# Substitutions in a minibinder against a nucleotidyl transferase domain

The target is a polymerase nucleotidyl transferase domain-containing protein from the Bacteroidota/Chlorobiota group: MENKEYIKPVELIKEYLAEQGINVSGLFLFGSRARGDNNPDSDYDLMIVVDKDFQQGEKRKLVSKIYKHLIENDSVLNIDLVIKPIEYYNWESQNIGFLSYSVKKEGILV

The starting binder has 73 residues: MSEFISELREVYKEPGNLFDEAKEFVIENAGNASKEDKEDFIDVLRKARKLAGKVSPQQLLKIIMKYFRSLVQ

Predicted structure:
Amino acid sequence: MENKEYIKPVELIKEYLAEQGINVSGLFLFGSRARGDNNPDSDYDLMIVVDKDFQQGEKRKLVSKIYKHLIENDSVLNIDLVIKPIEYYNWESQNIGFLSYSVKKEGILV
Amino acid sequence: MSEFISELREVYKEPGNLFDEAKEFVIENAGNASKEDKEDFIDVLRKARKLAGKVSPQQLLKIIMKYFRSLVQ
Repeated sequence: MENKEYIKPVELIKEYLAEQGINVSGLFLFGSRARGDNNPDSDYDLMIVVDKDFQQGEKRKLVSKIYKHLIENDSVLNIDLVIKPIEYYNWESQNIGFLSYSVKKEGILV
Repeated sequence: MSEFISELREVYKEPGNLFDEAKEFVIENAGNASKEDKEDFIDVLRKARKLAGKVSPQQLLKIIMKYFRSLVQ
């Protein structure tokens, strides 16, 4: 098993969300890094599925707080975050036109 | 605002088009952020300045821009 650069940032994300009282239903690596067809400069695409409904702007603010937390803890890995409420994930993962469909088919639970 | 621009310049002192693009994006979009979020910008920039020289400038710039975009988009 190879050493994975995303393990520490994922731990930081999970710890932060737990501190905020947000239940993480799943955290998936997806995209080229999950498929293995990435290049060295490819982003680490992460989908965070949470059991929380968001008011307008609340999801965007949570994303910014996660990036701030990562930077404050010296994590500068090139990560793209997508947060999905579990109800949206469940519905979208059944529909081929949505990102969650690809995540359900080829994402890696991390 | 002038303190914000000064801190941004210190973080992005490396030459190149990435610095110019990032600076213009932040200036054009900073008005969409609350006062408290702008103060958090400065805190993040100060931390990033301590990381300068320890990580690649491209990598540092990318994560800082993801942070800024998350606040204004």

The site comprises a target helix bearing Ser64, Tyr67, Lys68 and Ile71, the following loop and strand from Asp74 to Asp80, and nearby Asp43. The binder meets it mainly through helices 3 and 4. All structures here are modeled, and every effect on binding is a prediction rather than a measurement. Each variant is built on and compared with the baseline, the best design so far, which changes only where stated.

## D37Y

Binder Asp37, in helix 3, grazes target Lys61. For D37Y, the predicted result is a large loss of binding relative to the baseline. Tyrosine also just grazes Lys61, while binder Gln73 loses a backbone hydrogen bond to target Arg60. Removing an acid near a lysine may be costly, though so marginal a contact explains little.

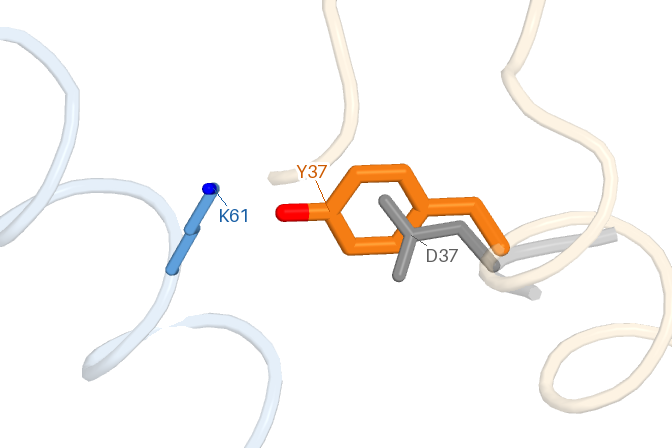
D37Y beside target Lys61, with the old side chain gray, the new one orange and target residues blue. In every panel, a dashed line is a polar contact in that particular model; the text counts only contacts that most of the models share.

## L60H, Y67H and L71Y

In binder helix 4, Leu60 brushes target Val76, Tyr67 lies against target Ser64, Tyr67 and Lys68, and Leu71 meets target Ser64. Together, the substitutions sharply reduce predicted binding. No reliable placement of the binder emerges. Disrupted packing is plausible, but no single substitution can be blamed.

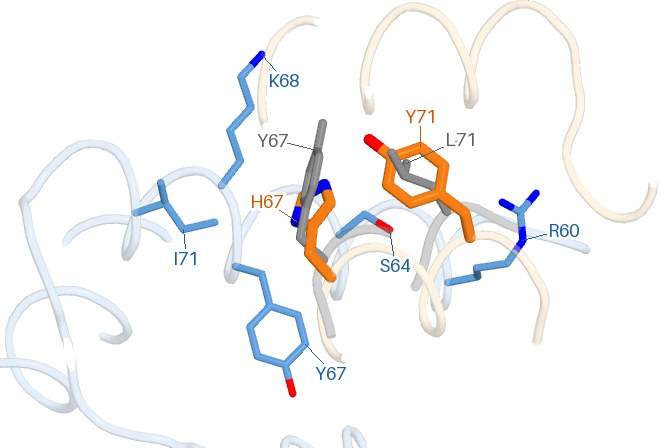
Y67H and L71Y with target Arg60, Ser64, Tyr67, Lys68 and Ile71.

## K66F

Binder Lys66, in helix 4, forms salt bridges with target Asp43 and Asp80 and rests against target Tyr67 and Ile79. The computed outcome of K66F is a large loss of binding. The model cannot settle on a binding mode, probably because phenylalanine offers the two aspartates no opposing charge.

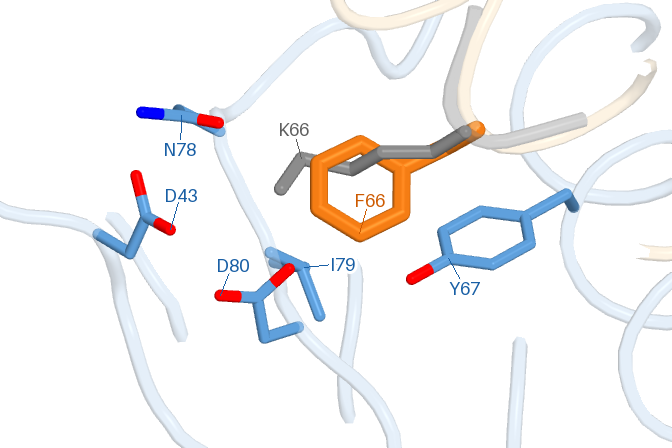
K66F laid onto the earlier design's pose, with target Asp43, Tyr67, Asn78, Ile79 and Asp80.

## P57S

Binder Pro57, in helix 4, has no persistent target contact. Swapping in serine is predicted to make a stronger binder, and P57S joins the baseline. Ser57 also stays clear of the target, while the backbone hydrogen bond to target Arg60 passes from binder Gln73 to Leu71. The contacts leave the gain unexplained; the helix may settle differently without proline.

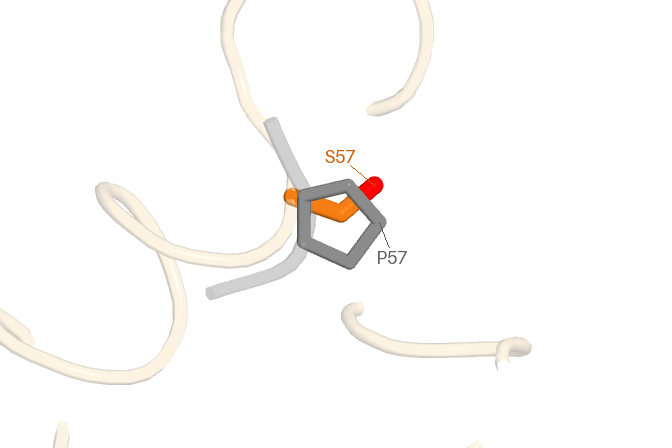
P57S, with no target residue close enough to be drawn.

## I63V

Binder Ile63, in helix 4, sits against target Tyr67, Ile71 and Val76. With I63V, predicted binding persists essentially unchanged, so the baseline stands. Valine keeps Ile71 and Val76 but loses target Tyr67, which binder Ser70 now touches. Isoleucine's extra carbon appears dispensable.

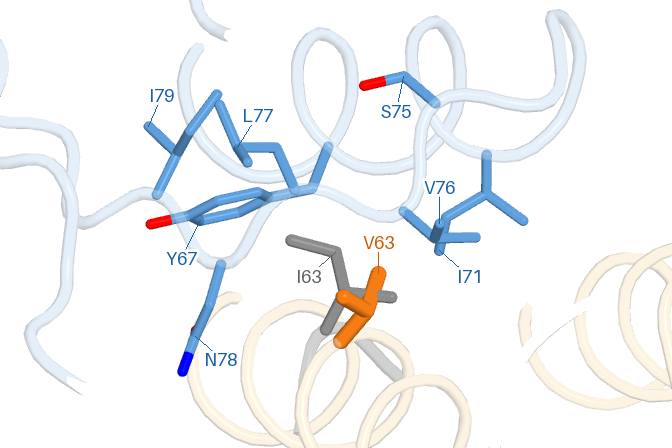
I63V among target Tyr67, Ile71, Val76 and Asn78.

## D37F

In the current baseline, binder Asp37 forms a salt bridge with target Lys61. For D37F, the modeled result is a large loss of binding. Phenylalanine finds no lasting partner, although binder Glu36 now pairs with target Lys65. Both aromatic replacements fare poorly, suggesting that a small acid suits this basic neighborhood better than a bulky ring.

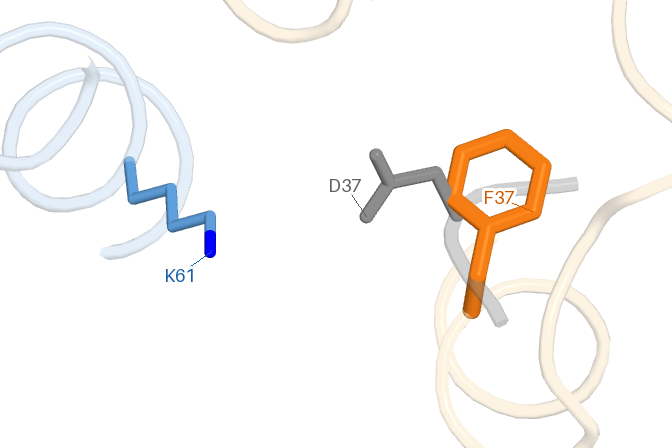
D37F beside target Lys61.

## K66R

Binder Lys66 bridges target Asp43 and Asp80 and touches target Tyr67, Asn78 and Ile79. K66R improves predicted binding and is carried forward. Arginine keeps the Asp43 salt bridge, lies against Tyr67, Ile79 and Asp80, and hydrogen bonds to Asn78 and the Ile79 backbone. Its guanidinium group probably helps by combining positive charge with several hydrogen-bond donors.

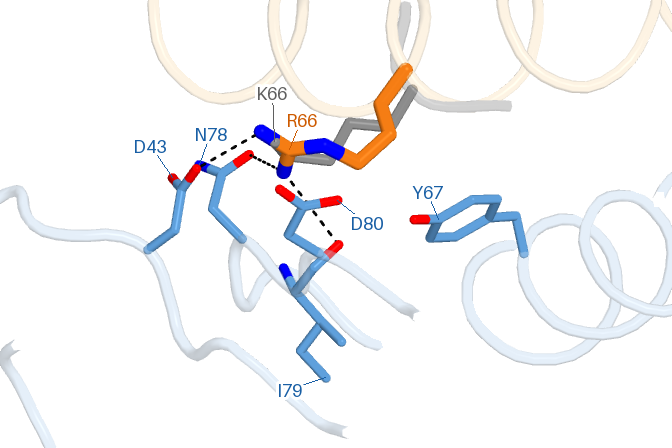
K66R with target Asp43, Tyr67, Asn78, Ile79 and Asp80.

## R66F

Binder Arg66 now pairs with target Asp43 and hydrogen bonds to target Asn78 and Ile79. The expected outcome of R66F is a loss of binding. Phenylalanine nestles against target Asp43, Tyr67, Ile79 and Asp80, but makes none of those polar interactions. Filling the space is apparently not enough.

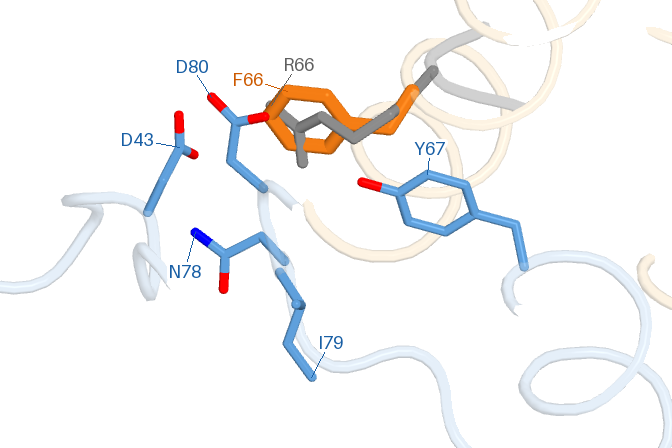
R66F with target Asp43, Tyr67, Asn78, Ile79 and Asp80.

## K62H, R66K and Y67H

In binder helix 4, Lys62 and Arg66 both pair with target Asp43 and contact Asn78, while Tyr67 spans target Ser64, Tyr67 and Lys68. Swapping in all three substitutions leaves a weaker predicted binder. His62 loses its salt bridge, Lys66 bridges both aspartates without arginine's hydrogen bonds, and His67 reaches only Ser64. The return to lysine probably contributes, given K66R, but the histidines' shares are unresolved.

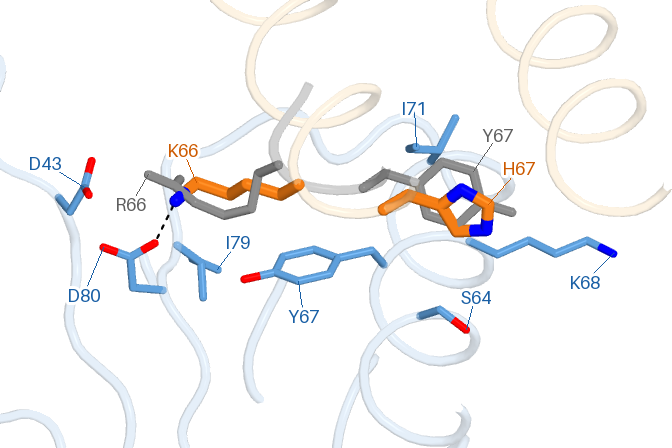
R66K and Y67H with target Asp43, Ser64, Tyr67, Lys68 and Asp80.

## L51F

Binder Leu51, in helix 3, rests on target Asp74. With L51F, modeled binding stays about the same, and leucine is retained. The ring additionally reaches target Val76, but binder Lys47 loses target Ile71 and several salt bridges rearrange. These changes may cancel.

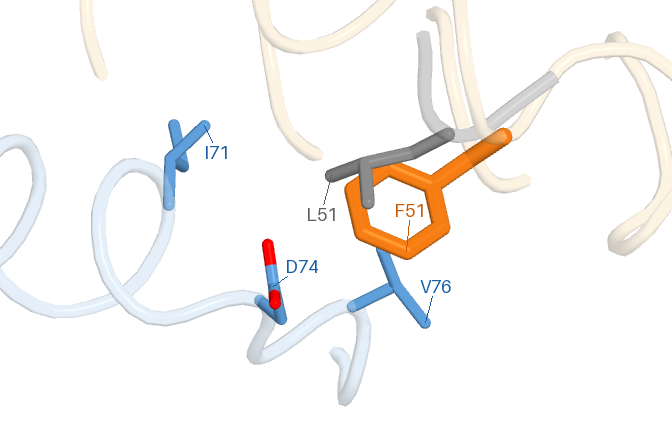
L51F with target Ile71, Asp74 and Val76.

## I63S

Binder Ile63 now contacts target Ile71 and Val76. For I63S, the predicted result is a gain in binding, giving a new baseline. Serine hydrogen bonds to target Asn78 and the Val76 backbone. Its hydroxyl seems to satisfy polar loop groups that neither isoleucine nor valine can. Binder Asp37 loses its salt bridge here, so that pairing alone is unlikely to explain the earlier losses at position 37.

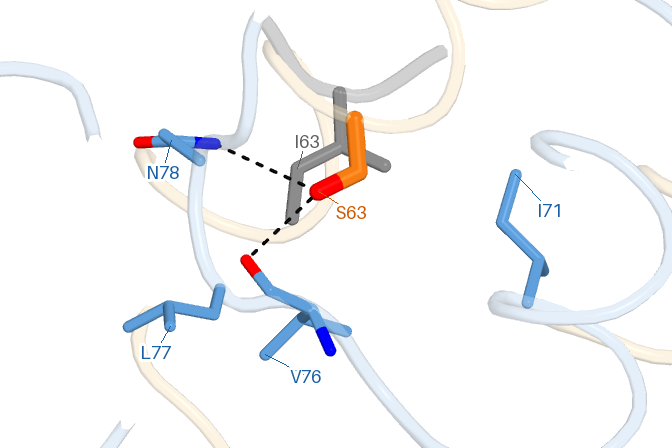
I63S with target Ile71, Val76, Leu77 and Asn78.

## A48I

Binder Ala48, in helix 3, lies just within reach of target Ile71. A48I greatly reduces computed binding. Isoleucine meets both Ile71 and Val76 of the target, while binder Lys47 loses its salt bridge to target Glu72. The added hydrophobic contact does not explain the loss; the branched side chain may crowd the interface or the binder's own helices.

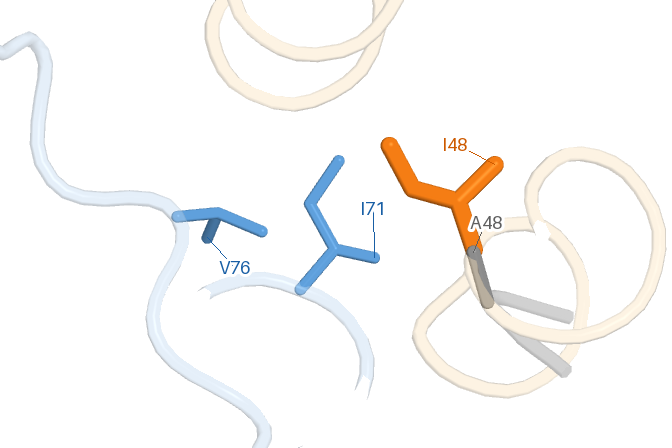
A48I with target Ile71 and Val76.

## K50Y

Binder Lys50, in helix 3, forms a salt bridge with target Asp74 in this baseline. The predicted outcome of K50Y is a loss of binding. Tyrosine makes no sustained target contact, so the likely cost is the removal of positive charge near an acidic loop.

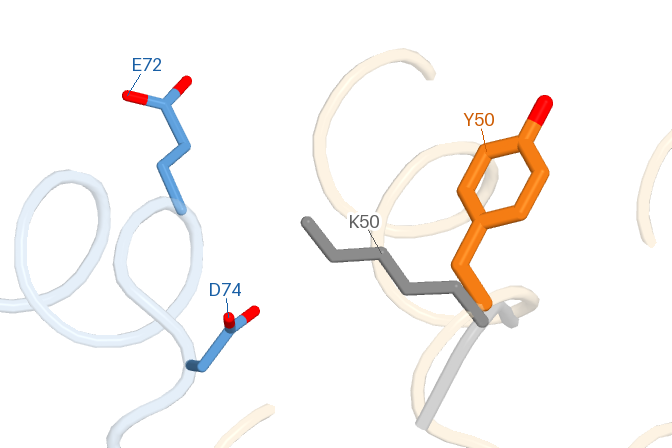
K50Y near target Glu72 and Asp74.

## F4Y, N32K and Q59R

Binder Phe4 in helix 1 and Asn32 in helix 2 have no regular target partners. Gln59, in helix 4, touches target Val76 and hydrogen bonds through its backbone to target Asn78. Swapping in all three substitutions yields a stronger predicted binder, which becomes the baseline. Tyr4 and Lys32 remain out of contact. Arg59 keeps glutamine's interactions and adds a salt bridge to target Glu5, despite approaching the like-charged target Arg33. That bridge could contribute, but no variant isolates it.

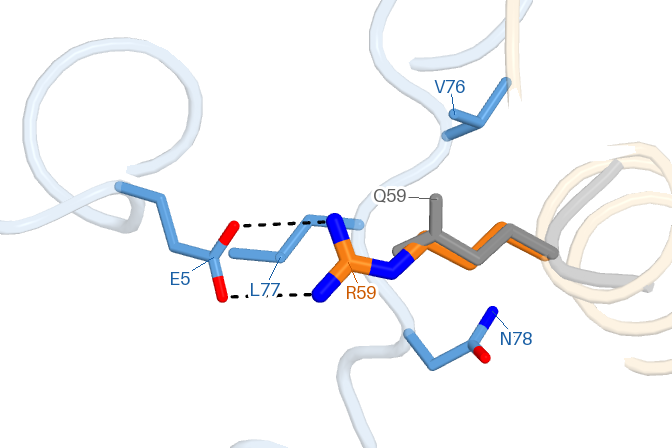
Q59R with target Glu5, Val76, Leu77 and Asn78.

## D40E, L60I and R66E

Binder Asp40, in helix 3, pairs with target Lys68, Leu60 rests on target Val76, and Arg66 now bridges both target Asp43 and Asp80. When these substitutions are applied, binding is expected to weaken severely. The model gives no dependable arrangement of the complex. Repulsion between Glu66 and the aspartates is a likely cause, although the two conservative substitutions may also matter.

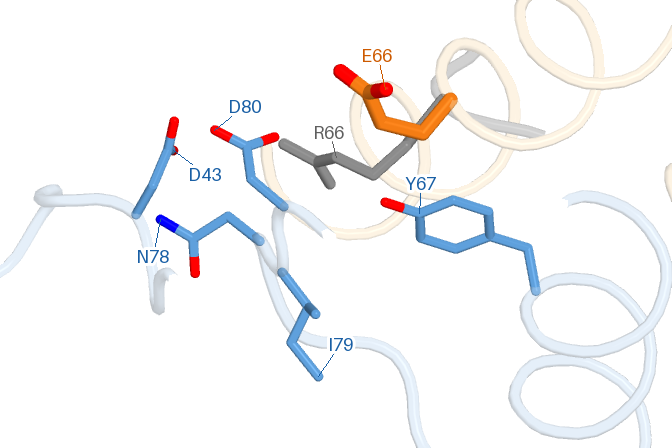
R66E with target Asp43, Tyr67, Asn78, Ile79 and Asp80.

## K47R

Binder Lys47, in helix 3, lies against target Glu72. For K47R, the computed result is a loss of binding relative to the baseline. Arginine gains a hydrogen bond to the Glu72 backbone and a salt bridge to target Asp74. These apparently favorable contacts do not account for the decline.

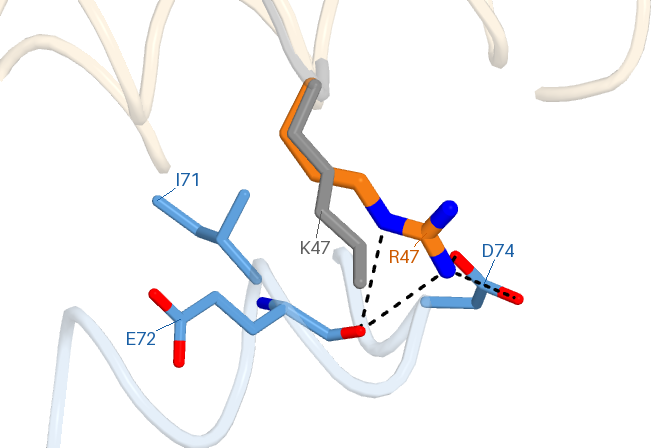
K47R with target Ile71, Glu72 and Asp74.

## The resulting design

The best design carries F4Y, N32K, P57S, Q59R, I63S and K66R. It is predicted to bind far better than the starting binder, through a confidently modeled interface.

Its sequence is: MSEYISELREVYKEPGNLFDEAKEFVIENAGKASKEDKEDFIDVLRKARKLAGKVSSQRLLKSIMRYFRSLVQ

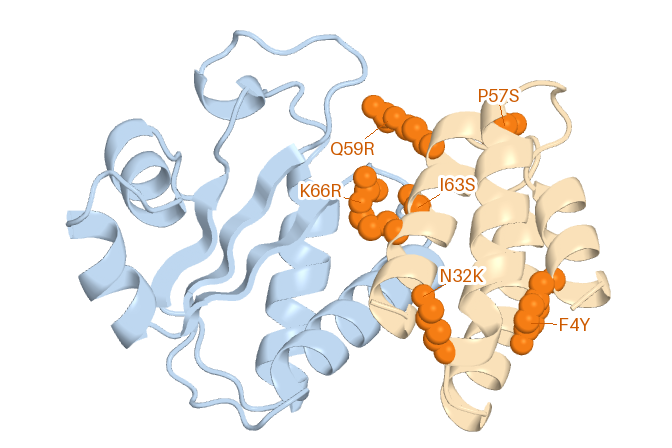
The final complex, with the target pale blue, the binder pale orange and side chains that differ from the start as orange spheres.

## What the predictions favor

The predictions favor polar recognition of the target's loop and strand by binder helix 4. Position 66 needs a cation facing target Asp43 and Asp80, preferably arginine, which also reaches the Ile79 backbone. Position 63 prefers a small hydroxyl-bearing residue that hydrogen bonds to target Asn78 and the Val76 backbone. Serine is preferred to proline at 57, and arginine at 59, toward target Glu5, is supported only in combination.

Along the target helix, the best model keeps binder Asp40 paired with Lys68, binder Val44 against Ile71, and binder Tyr67 and Ser70 against Ser64. Binder Leu60 covers target Val76, and lysines are favored at binder positions 47 and 50, near target Glu72 and Asp74.

The substitutions to avoid are aromatics at binder positions 37, 50 and 66, branched bulk at 48, arginine at 47 and probably an acid at 66. Additional contacts alone do not reliably improve predicted binding.